The target was the mono/diheme cytochrome c family protein from Inmirania thermothiophila.

Target sequence: MGYMDTGGRHVTIRSLLAALALAGAWTAAAATELRSDFARVMRGARVFQQHCAACHGRTAQGSPDWRRRGPDGRFPPPPLDGSGHAWHHPTAVLREVIREGTVKDGGGMPAWKGRLDEGQIDDVIAWIQSRWPEPVYRRWQEIERRSGRR

Starting minibinder sequence: MEMTPEERAREFKFMLDQLLGMKNPYAFRALKQLLEKFPEYKEEIEKAYEKIKEKIPRRERREEEEEEE

A model of the two together, with the target as the first chain:
Amino acid sequence: MGYMDTGGRHVTIRSLLAALALAGAWTAAAATELRSDFARVMRGARVFQQHCAACHGRTAQGSPDWRRRGPDGRFPPPPLDGSGHAWHHPTAVLREVIREGTVKDGGGMPAWKGRLDEGQIDDVIAWIQSRWPEPVYRRWQEIERRSGRR
Amino acid sequence: MEMTPEERAREFKFMLDQLLGMKNPYAFRALKQLLEKFPEYKEEIEKAYEKIKEKIPRRERREEEEEEE
């Protein structure tokens, strides 16, 4: 073990550990943000598995031919993993879509208001957004920022 | 209320699985939280960091994000 090593070879995990060990106010703010962010995603994962994965797939990949109406005249479950259209919307729009469902718009998703509380809806949205590839996530962040809905 | 070692292992596995599915820089913040909560799994978390780093160029995205602010 190289205890005299000053190089960046140790920067990966050691840098993360050092950041967590820094002065209280900065460390406390970082810990609060991390705990809130990841805890929300973890709760969202459970909501998704219990209520959404049967239709959208365990990895949110959606149905293979999701762009076309199926035999029942309705659009199949779209992907929510960043390969579909979900990332085009700010969080407030996603919340409304989950709340109201898509049946009135030709989809097959039922309304979730009254079945999931608002916290669960926000939790599952956070999980969905955590699945988006970096380029998609960055573009969505710009959309979210411009919507003014924080 | 303390979790048993078996409960901690199950929770760690679930959280690690969710973290490994992340494809954006949020994963690096999640790594810090996971290490804080489960220091006994440091080696597994290091392996996860290496996998995520391959998918998400952290240095490049952080620099761009910080410069925009």

All structures and outcomes here were predicted by computation, and no binding was measured.

## Design 1: Asn24Met

Asn24, in a binder loop, hydrogen-bonded to the backbone of target Ser130 and Trp132 and touched Glu134 and Tyr137. Replacing it with methionine had a negative predicted effect relative to the starting binder, which remained the reference (the best design so far). The complex could not be modelled reliably, perhaps because methionine lacks the amide that made those bonds.

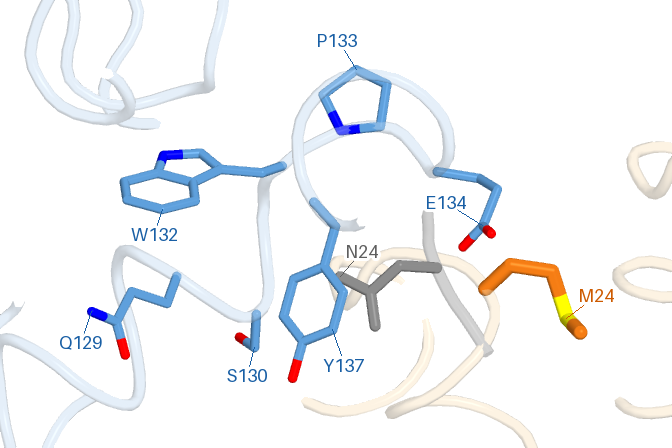
Asn24Met near target Ser130, Trp132, Glu134 and Tyr137, with the old side chain gray, the new one orange and target residues blue. In every panel, a dashed line is a polar contact in that particular model; the discussion ignores those that don't recur across predictions.

## Design 2: Ala30Arg

Ala30, in the binder's second helix, rested against target Phe38. The predicted effect of arginine was negative, and no dependable binding geometry emerged. A charged group may have been poorly suited to the space beside that ring.

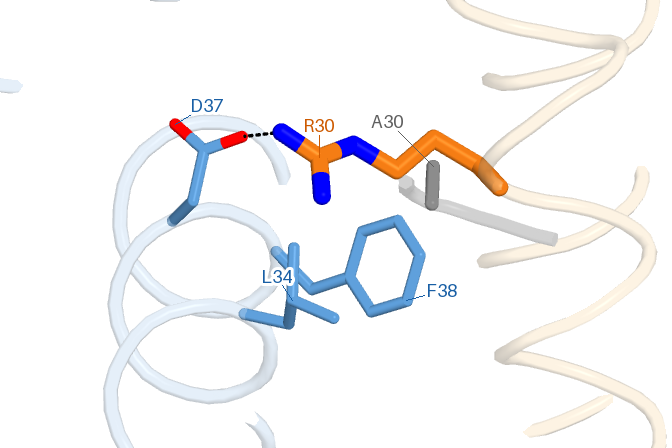
Ala30Arg with target Leu34, Asp37 and Phe38.

## Design 3: Lys23Arg

Binder loop residue Lys23 touched target Pro133 and made a backbone-to-backbone hydrogen bond with Glu134. Arginine had a positive predicted effect, and this design became the reference. Arg23 kept the same contacts while the binder moved and its Met22 and Tyr49 left target Ser130 and Thr12, respectively. The contacts did not explain the gain.

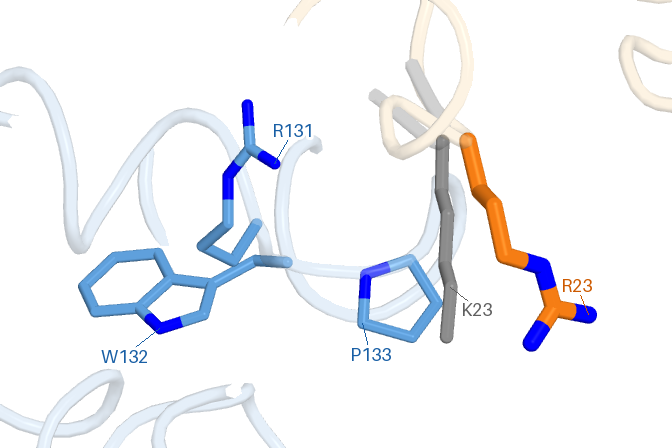
Lys23Arg beside target Arg131, Trp132 and Pro133.

## Design 4: Pro57Phe

Pro57, in a later binder loop, lay against target Glu134. With phenylalanine there, the predicted effect was negative. The binder shifted, and Phe57 found no lasting partner. Losing proline's rigidity may have altered the loop.

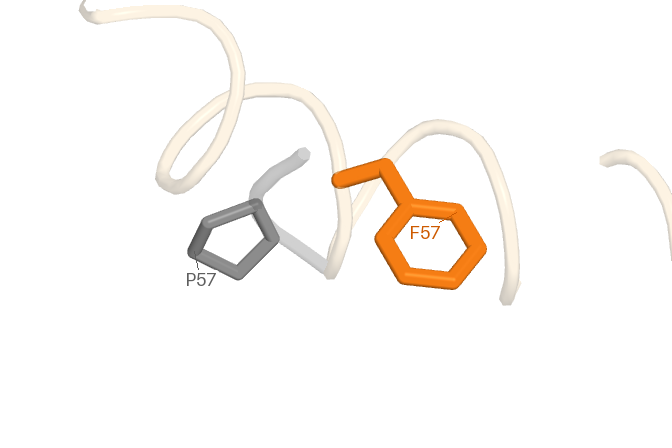
Pro57Phe, with no target residue near enough to be drawn.

## Design 5: Glu46Arg

Glu46, in the binder's third helix, touched target Ile13 and Arg14. Reversing its charge was predicted to be neutral, so the reference stood. Arg46 had no consistent contact, and binder Pro57 left target Glu134 as the binder moved. Neither contact seemed essential.

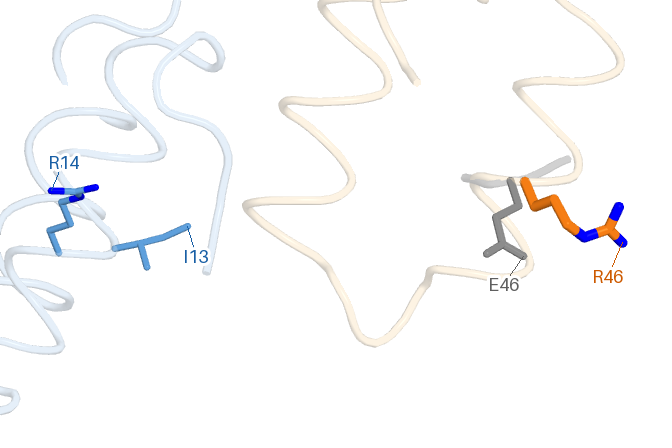
Glu46Arg with target Ile13 and Arg14.

## Design 6: Asn24Pro

Proline replaced binder Asn24, which was still bonded to the backbone of target Ser130 and Trp132. The predicted effect was negative. Pro24 did not engage the target, binder Leu19 and Met22 slid off target Phe38, and binder Arg23 traded its backbone bond to target Glu134 for one to Ser130 and a salt bridge with Glu134. Proline cannot donate hydrogen bonds, and the rearrangement apparently did not compensate.

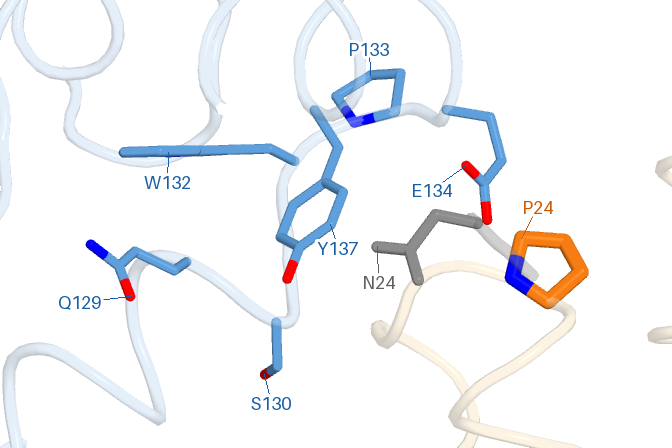
Asn24Pro with target Ser130, Trp132, Glu134 and Tyr137.

## Design 7: Glu11Asp

Glu11, in the binder's first helix, formed a salt bridge with target Arg46. Shortening it to aspartate had a neutral predicted effect and was not kept. Asp11 only grazed Arg46, and the binder shifted, with its Leu19 and Met22 leaving target Phe38 and its Pro57 leaving target Glu134. The salt bridge probably contributed little.

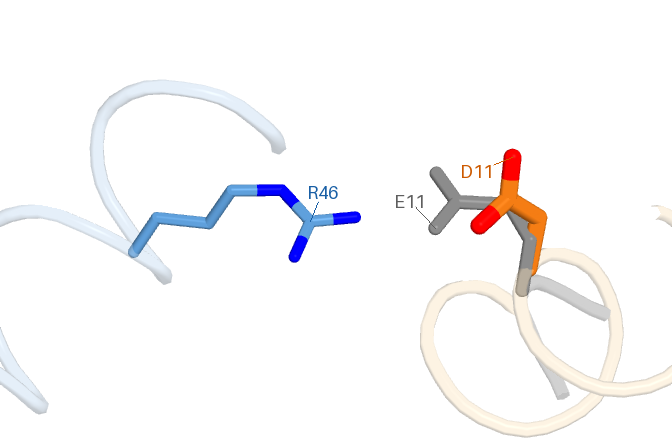
Glu11Asp opposite target Arg46.

## Design 8: Arg23Ile

Isoleucine replaced binder Arg23, which touched target Pro133 and bonded backbone to backbone with Glu134. The predicted effect was strongly negative. Ile23 kept those contacts and added target Trp132, but the binder moved and its Asn24 lost the bonds to target Ser130 and Trp132. A side chain branched close to the backbone may have pushed the loop out of alignment.

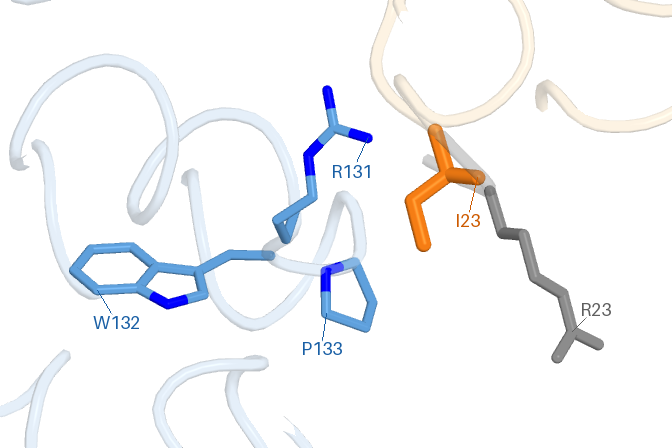
Arg23Ile beside target Arg131, Trp132 and Pro133.

## Design 9: Ala30Phe

Binder Ala30, whose methyl group met only target Phe38, became phenylalanine. This had a large positive predicted effect and gave a new reference. Phe30 reached target Asp37, Phe38 and Val41. As the binder resettled, its Tyr26 left target Asp37 and hydrogen-bonded to Gln141, and its Met22 left target Phe38. The ring likely covered a mostly nonpolar patch that was too broad for alanine and unsuited to arginine.

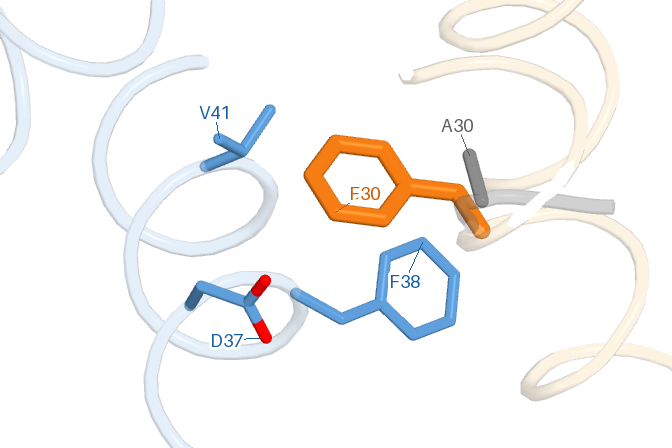
Ala30Phe with target Asp37, Phe38 and Val41.

## Design 10: Asn24Pro

Asn24Pro was tried again with Phe30 present, where binder Asn24 bonded to the backbone of target Ser130 and Trp132 and touched Glu134. A strongly negative predicted effect followed. Pro24 again sat apart from the target and binder Arg23 rearranged much as before, while binder Leu19 and Tyr26 lost target Phe38 and Tyr137, respectively. Better packing at position 30 evidently could not replace the loop's hydrogen bonds.

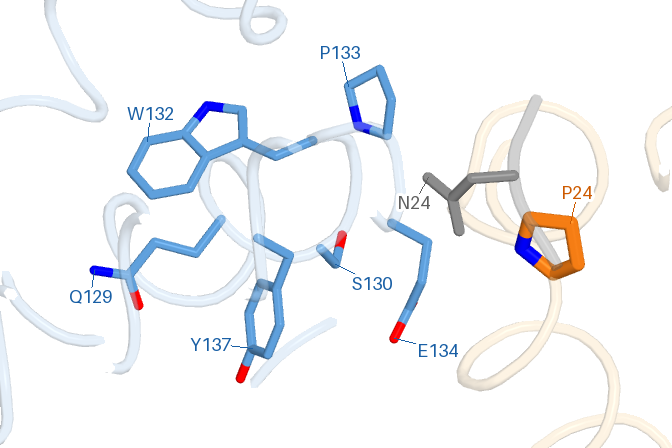
Asn24Pro in the Phe30 binder, near target Ser130, Trp132 and Glu134.

## Design 11: Asn24Tyr

Tyrosine was next to replace binder Asn24 and its bonds to target Ser130 and Trp132. The predicted effect was strongly negative. Tyr24 made no stable contact, and in the displaced binder Gln18 and Arg23 lost their backbone bonds to target Arg131 and Glu134, while Leu19 left target Phe38. Like methionine and proline, tyrosine presumably could not reproduce the small amide's fit against the target backbone.

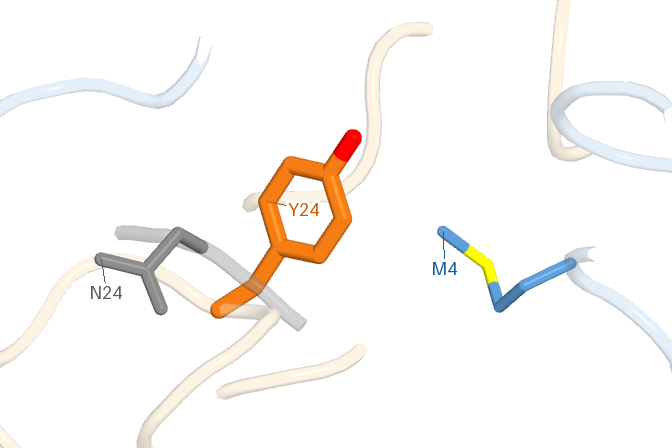
Asn24Tyr with target Met4.

## Design 12: Gln18Asn, Met22Ala, Glu63Tyr

Gln18, in the binder's first helix, touched target Met42 and Ala45 and hydrogen-bonded to Trp127 and Arg131. Binder Met22 brushed target Ser130 and Arg131, and binder Glu63, in the fourth helix, had no regular partner. Together the changes had a large negative predicted effect.

Asn18 kept the hydrogen bonds but no longer reached target Ala45, while Ala22 and Tyr63 added nothing. The binder shifted, separating its Tyr26 from target Gln141 and its Leu34 from target Phe38. Shorter side chains may have loosened the fit, but no change was tested alone.

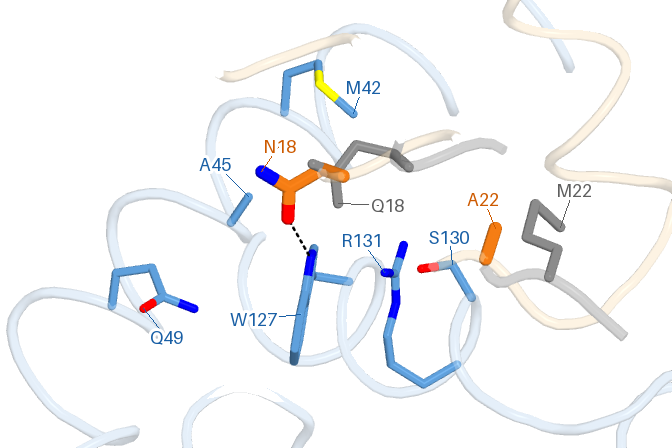
Gln18Asn and Met22Ala with target Met42, Ala45, Trp127, Ser130 and Arg131.

## Design 13: Gln33Val, Glu36Ala, Lys37Met

In the binder's second helix, Gln33 bonded to the backbone of target Arg35 and touched Phe38, whereas Glu36 and Lys37 made no persistent contact. The combined predicted effect was positive, and all three changes entered the reference.

Val33 lay against target Leu34, Arg35 and Phe38, Met37 reached target Phe38, and Ala36 stayed clear. With the binder repositioned, its Phe30 gained target Leu34 and its own Leu34 lost target Phe38. More nonpolar cover around Phe38 plausibly helped, though the credit could not be divided.

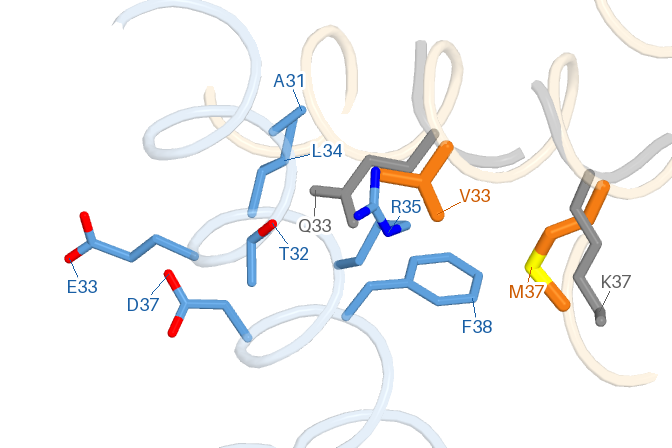
Gln33Val and Lys37Met near target Leu34, Arg35 and Phe38.

## Design 14: Tyr26Glu

Tyr26, early in the binder's second helix, leaned on target Tyr137 and hydrogen-bonded to Gln141. Glutamate gave a negative predicted effect. Glu26 held neither contact, and binder Arg23 lost the bonds it had by then formed to the backbone of target Asp81 and Arg131. New backbone bonds from binder Gly21 and Arg23 did not offset this. A short, charged side chain was probably a poor partner for the Tyr137 ring.

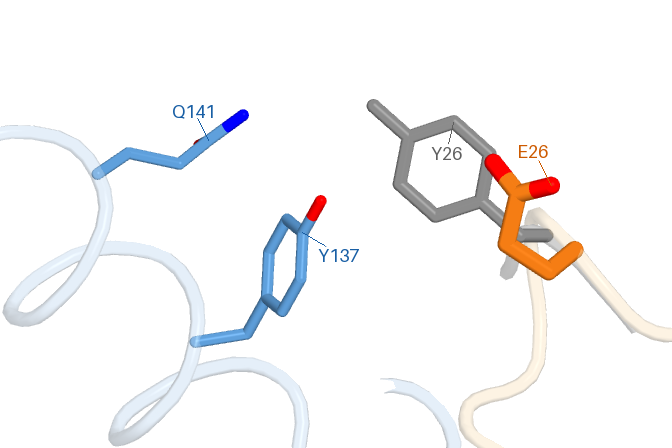
Tyr26Glu with target Tyr137 and Gln141.

## Design 15: Glu11Leu, Phe14Leu, Phe30Ile

Binder Glu11 paired with target Arg46, binder Phe14 touched target Ala45 and Arg46, and binder Phe30 covered target Leu34, Asp37, Phe38 and Val41. The predicted effect of making all three aliphatic was strongly negative, and the binder could not be placed with confidence. Given design 9, losing the Phe30 ring was a likely contributor, but the other changes could also have mattered.

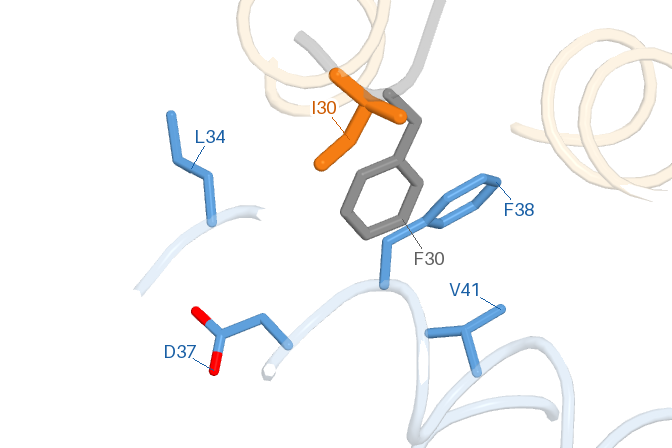
Phe30Ile with target Leu34, Asp37, Phe38 and Val41.

## Design 16: Arg29Leu

Arg29, in the binder's second helix, touched target Leu34. Leucine proved neutral in the prediction and was not adopted. Leu29 kept that contact despite a shift of the binder, suggesting that it relied on the side chain's carbons and needed no charge.

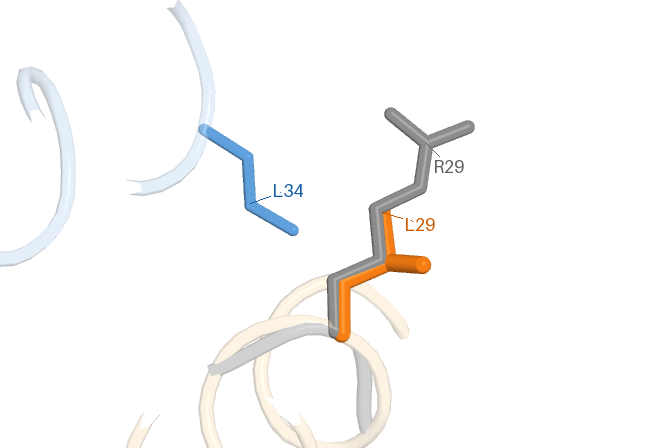
Arg29Leu next to target Leu34.

## Design 17: Tyr26Ile, Arg29Leu, Val33Gln

Binder Tyr26 contacted target Tyr137 and Gln141, binder Arg29 met target Leu34, and binder Val33 met target Leu34, Arg35 and Phe38. The set had a neutral predicted effect, leaving the reference unchanged.

Ile26 retained target Tyr137 without the Gln141 bond, Leu29 only skimmed target Leu34, and Gln33 kept valine's partners. Binder Leu34 regained target Phe38. Unless opposing effects cancelled, nonpolar contact mattered more than the hydrogen bond at position 26, and valine was not essential at 33.

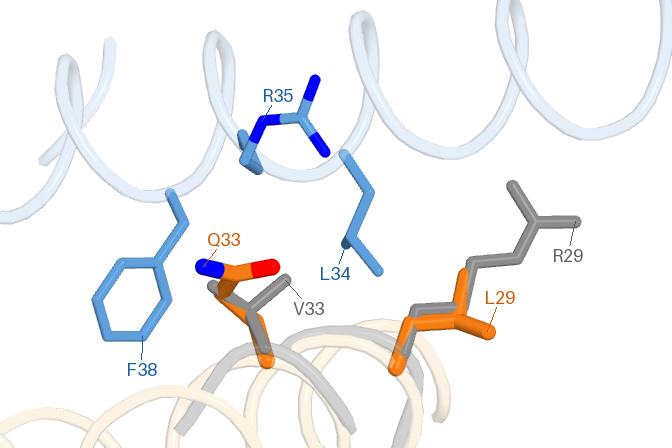
Val33Gln and Arg29Leu with target Leu34, Arg35 and Phe38.

## Design 18: Phe14His, Arg23Tyr, Pro25Gln

Binder Phe14 rested on target Ala45 and Arg46, and binder Pro25 on target Glu134. Binder Arg23 bonded to the backbone of target Asp81, Arg131 and Glu134 and touched Pro133. For the three changes together, the predicted effect was negative.

His14 made only glancing contact, Tyr23 lost the Asp81 and Arg131 bonds, and Gln25 added a backbone bond to target Glu134. The losses at 14 and 23 may have outweighed that addition.

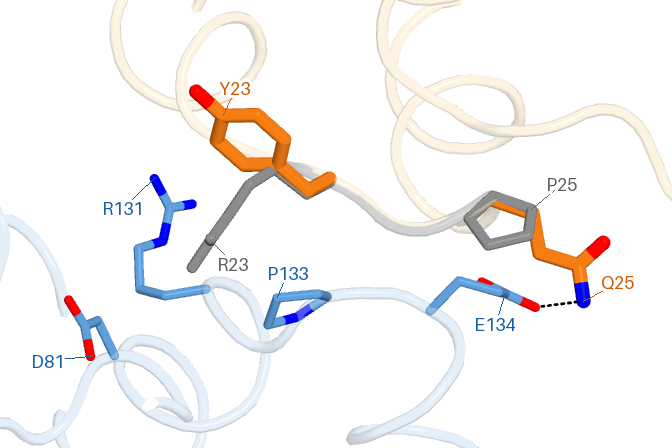
Arg23Tyr and Pro25Gln with target Asp81, Arg131, Pro133 and Glu134.

## Design 19: Arg23Asn, Leu34Glu, Met37Val

Binder Arg23 engaged target Asp81, Arg131, Pro133 and Glu134. Binder Met37 touched target Phe38, which binder Leu34 only just reached. These changes produced a large negative predicted effect.

Asn23 moved to target Trp132 and Tyr137, Glu34 touched target Phe38 and formed a salt bridge with Arg35, and Val37 fell out of contact. The binder shifted and gained some nonpolar contacts, but its Gln18 and Asn24 lost their bonds to target Arg131 and Ser130. Disruption of the loop was a plausible cause, though the changes were not separated.

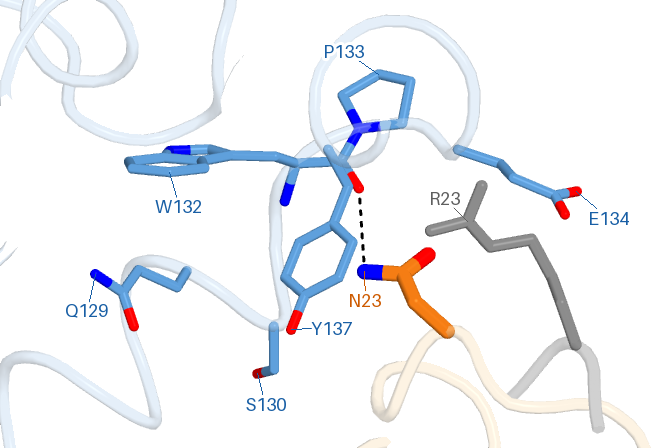
Arg23Asn near target Ser130, Trp132, Pro133, Glu134 and Tyr137.

## The resulting binder

Design 13 was the best overall, carrying Lys23Arg, Ala30Phe, Gln33Val, Glu36Ala and Lys37Met. Its predicted improvement over the start was large, and its interface was modelled with confidence.

Final sequence: MEMTPEERAREFKFMLDQLLGMRNPYAFRFLKVLLAMFPEYKEEIEKAYEKIKEKIPRRERREEEEEEE

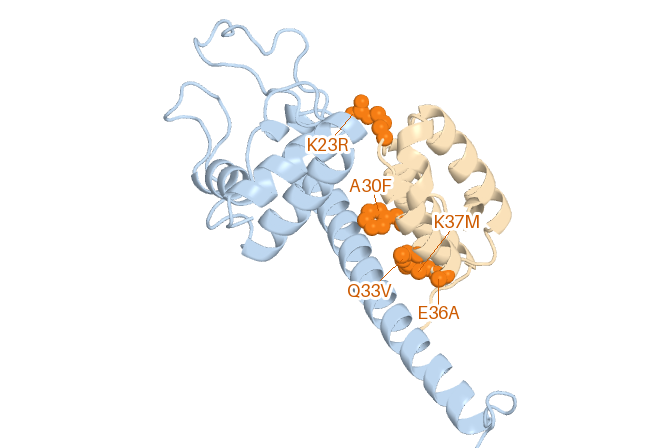
The final complex, with the target pale blue, the binder pale orange and side chains that differ from the start as orange spheres.

## What the predictions favor

The predictions favored a binder loop that hydrogen-bonded to the target backbone, with Asn24 facing target Ser130 and Trp132, and Arg23 reaching target Asp81, Arg131 and Glu134. They also favored nonpolar cover around target Phe38, above all from an aromatic ring at binder position 30, with Val33 and Met37 as less certain support. Binder position 26 appeared to need a hydrophobic surface against target Tyr137. Binder Phe14 and Gln18, near target Ala45, seemed worth keeping, although they were changed only in combinations.

Binder positions 11, 29 and 46 tolerated the single changes tried. The predictions argued against replacing binder Asn24 or Pro57, and against isoleucine at 23, glutamate at 26 or arginine at 30.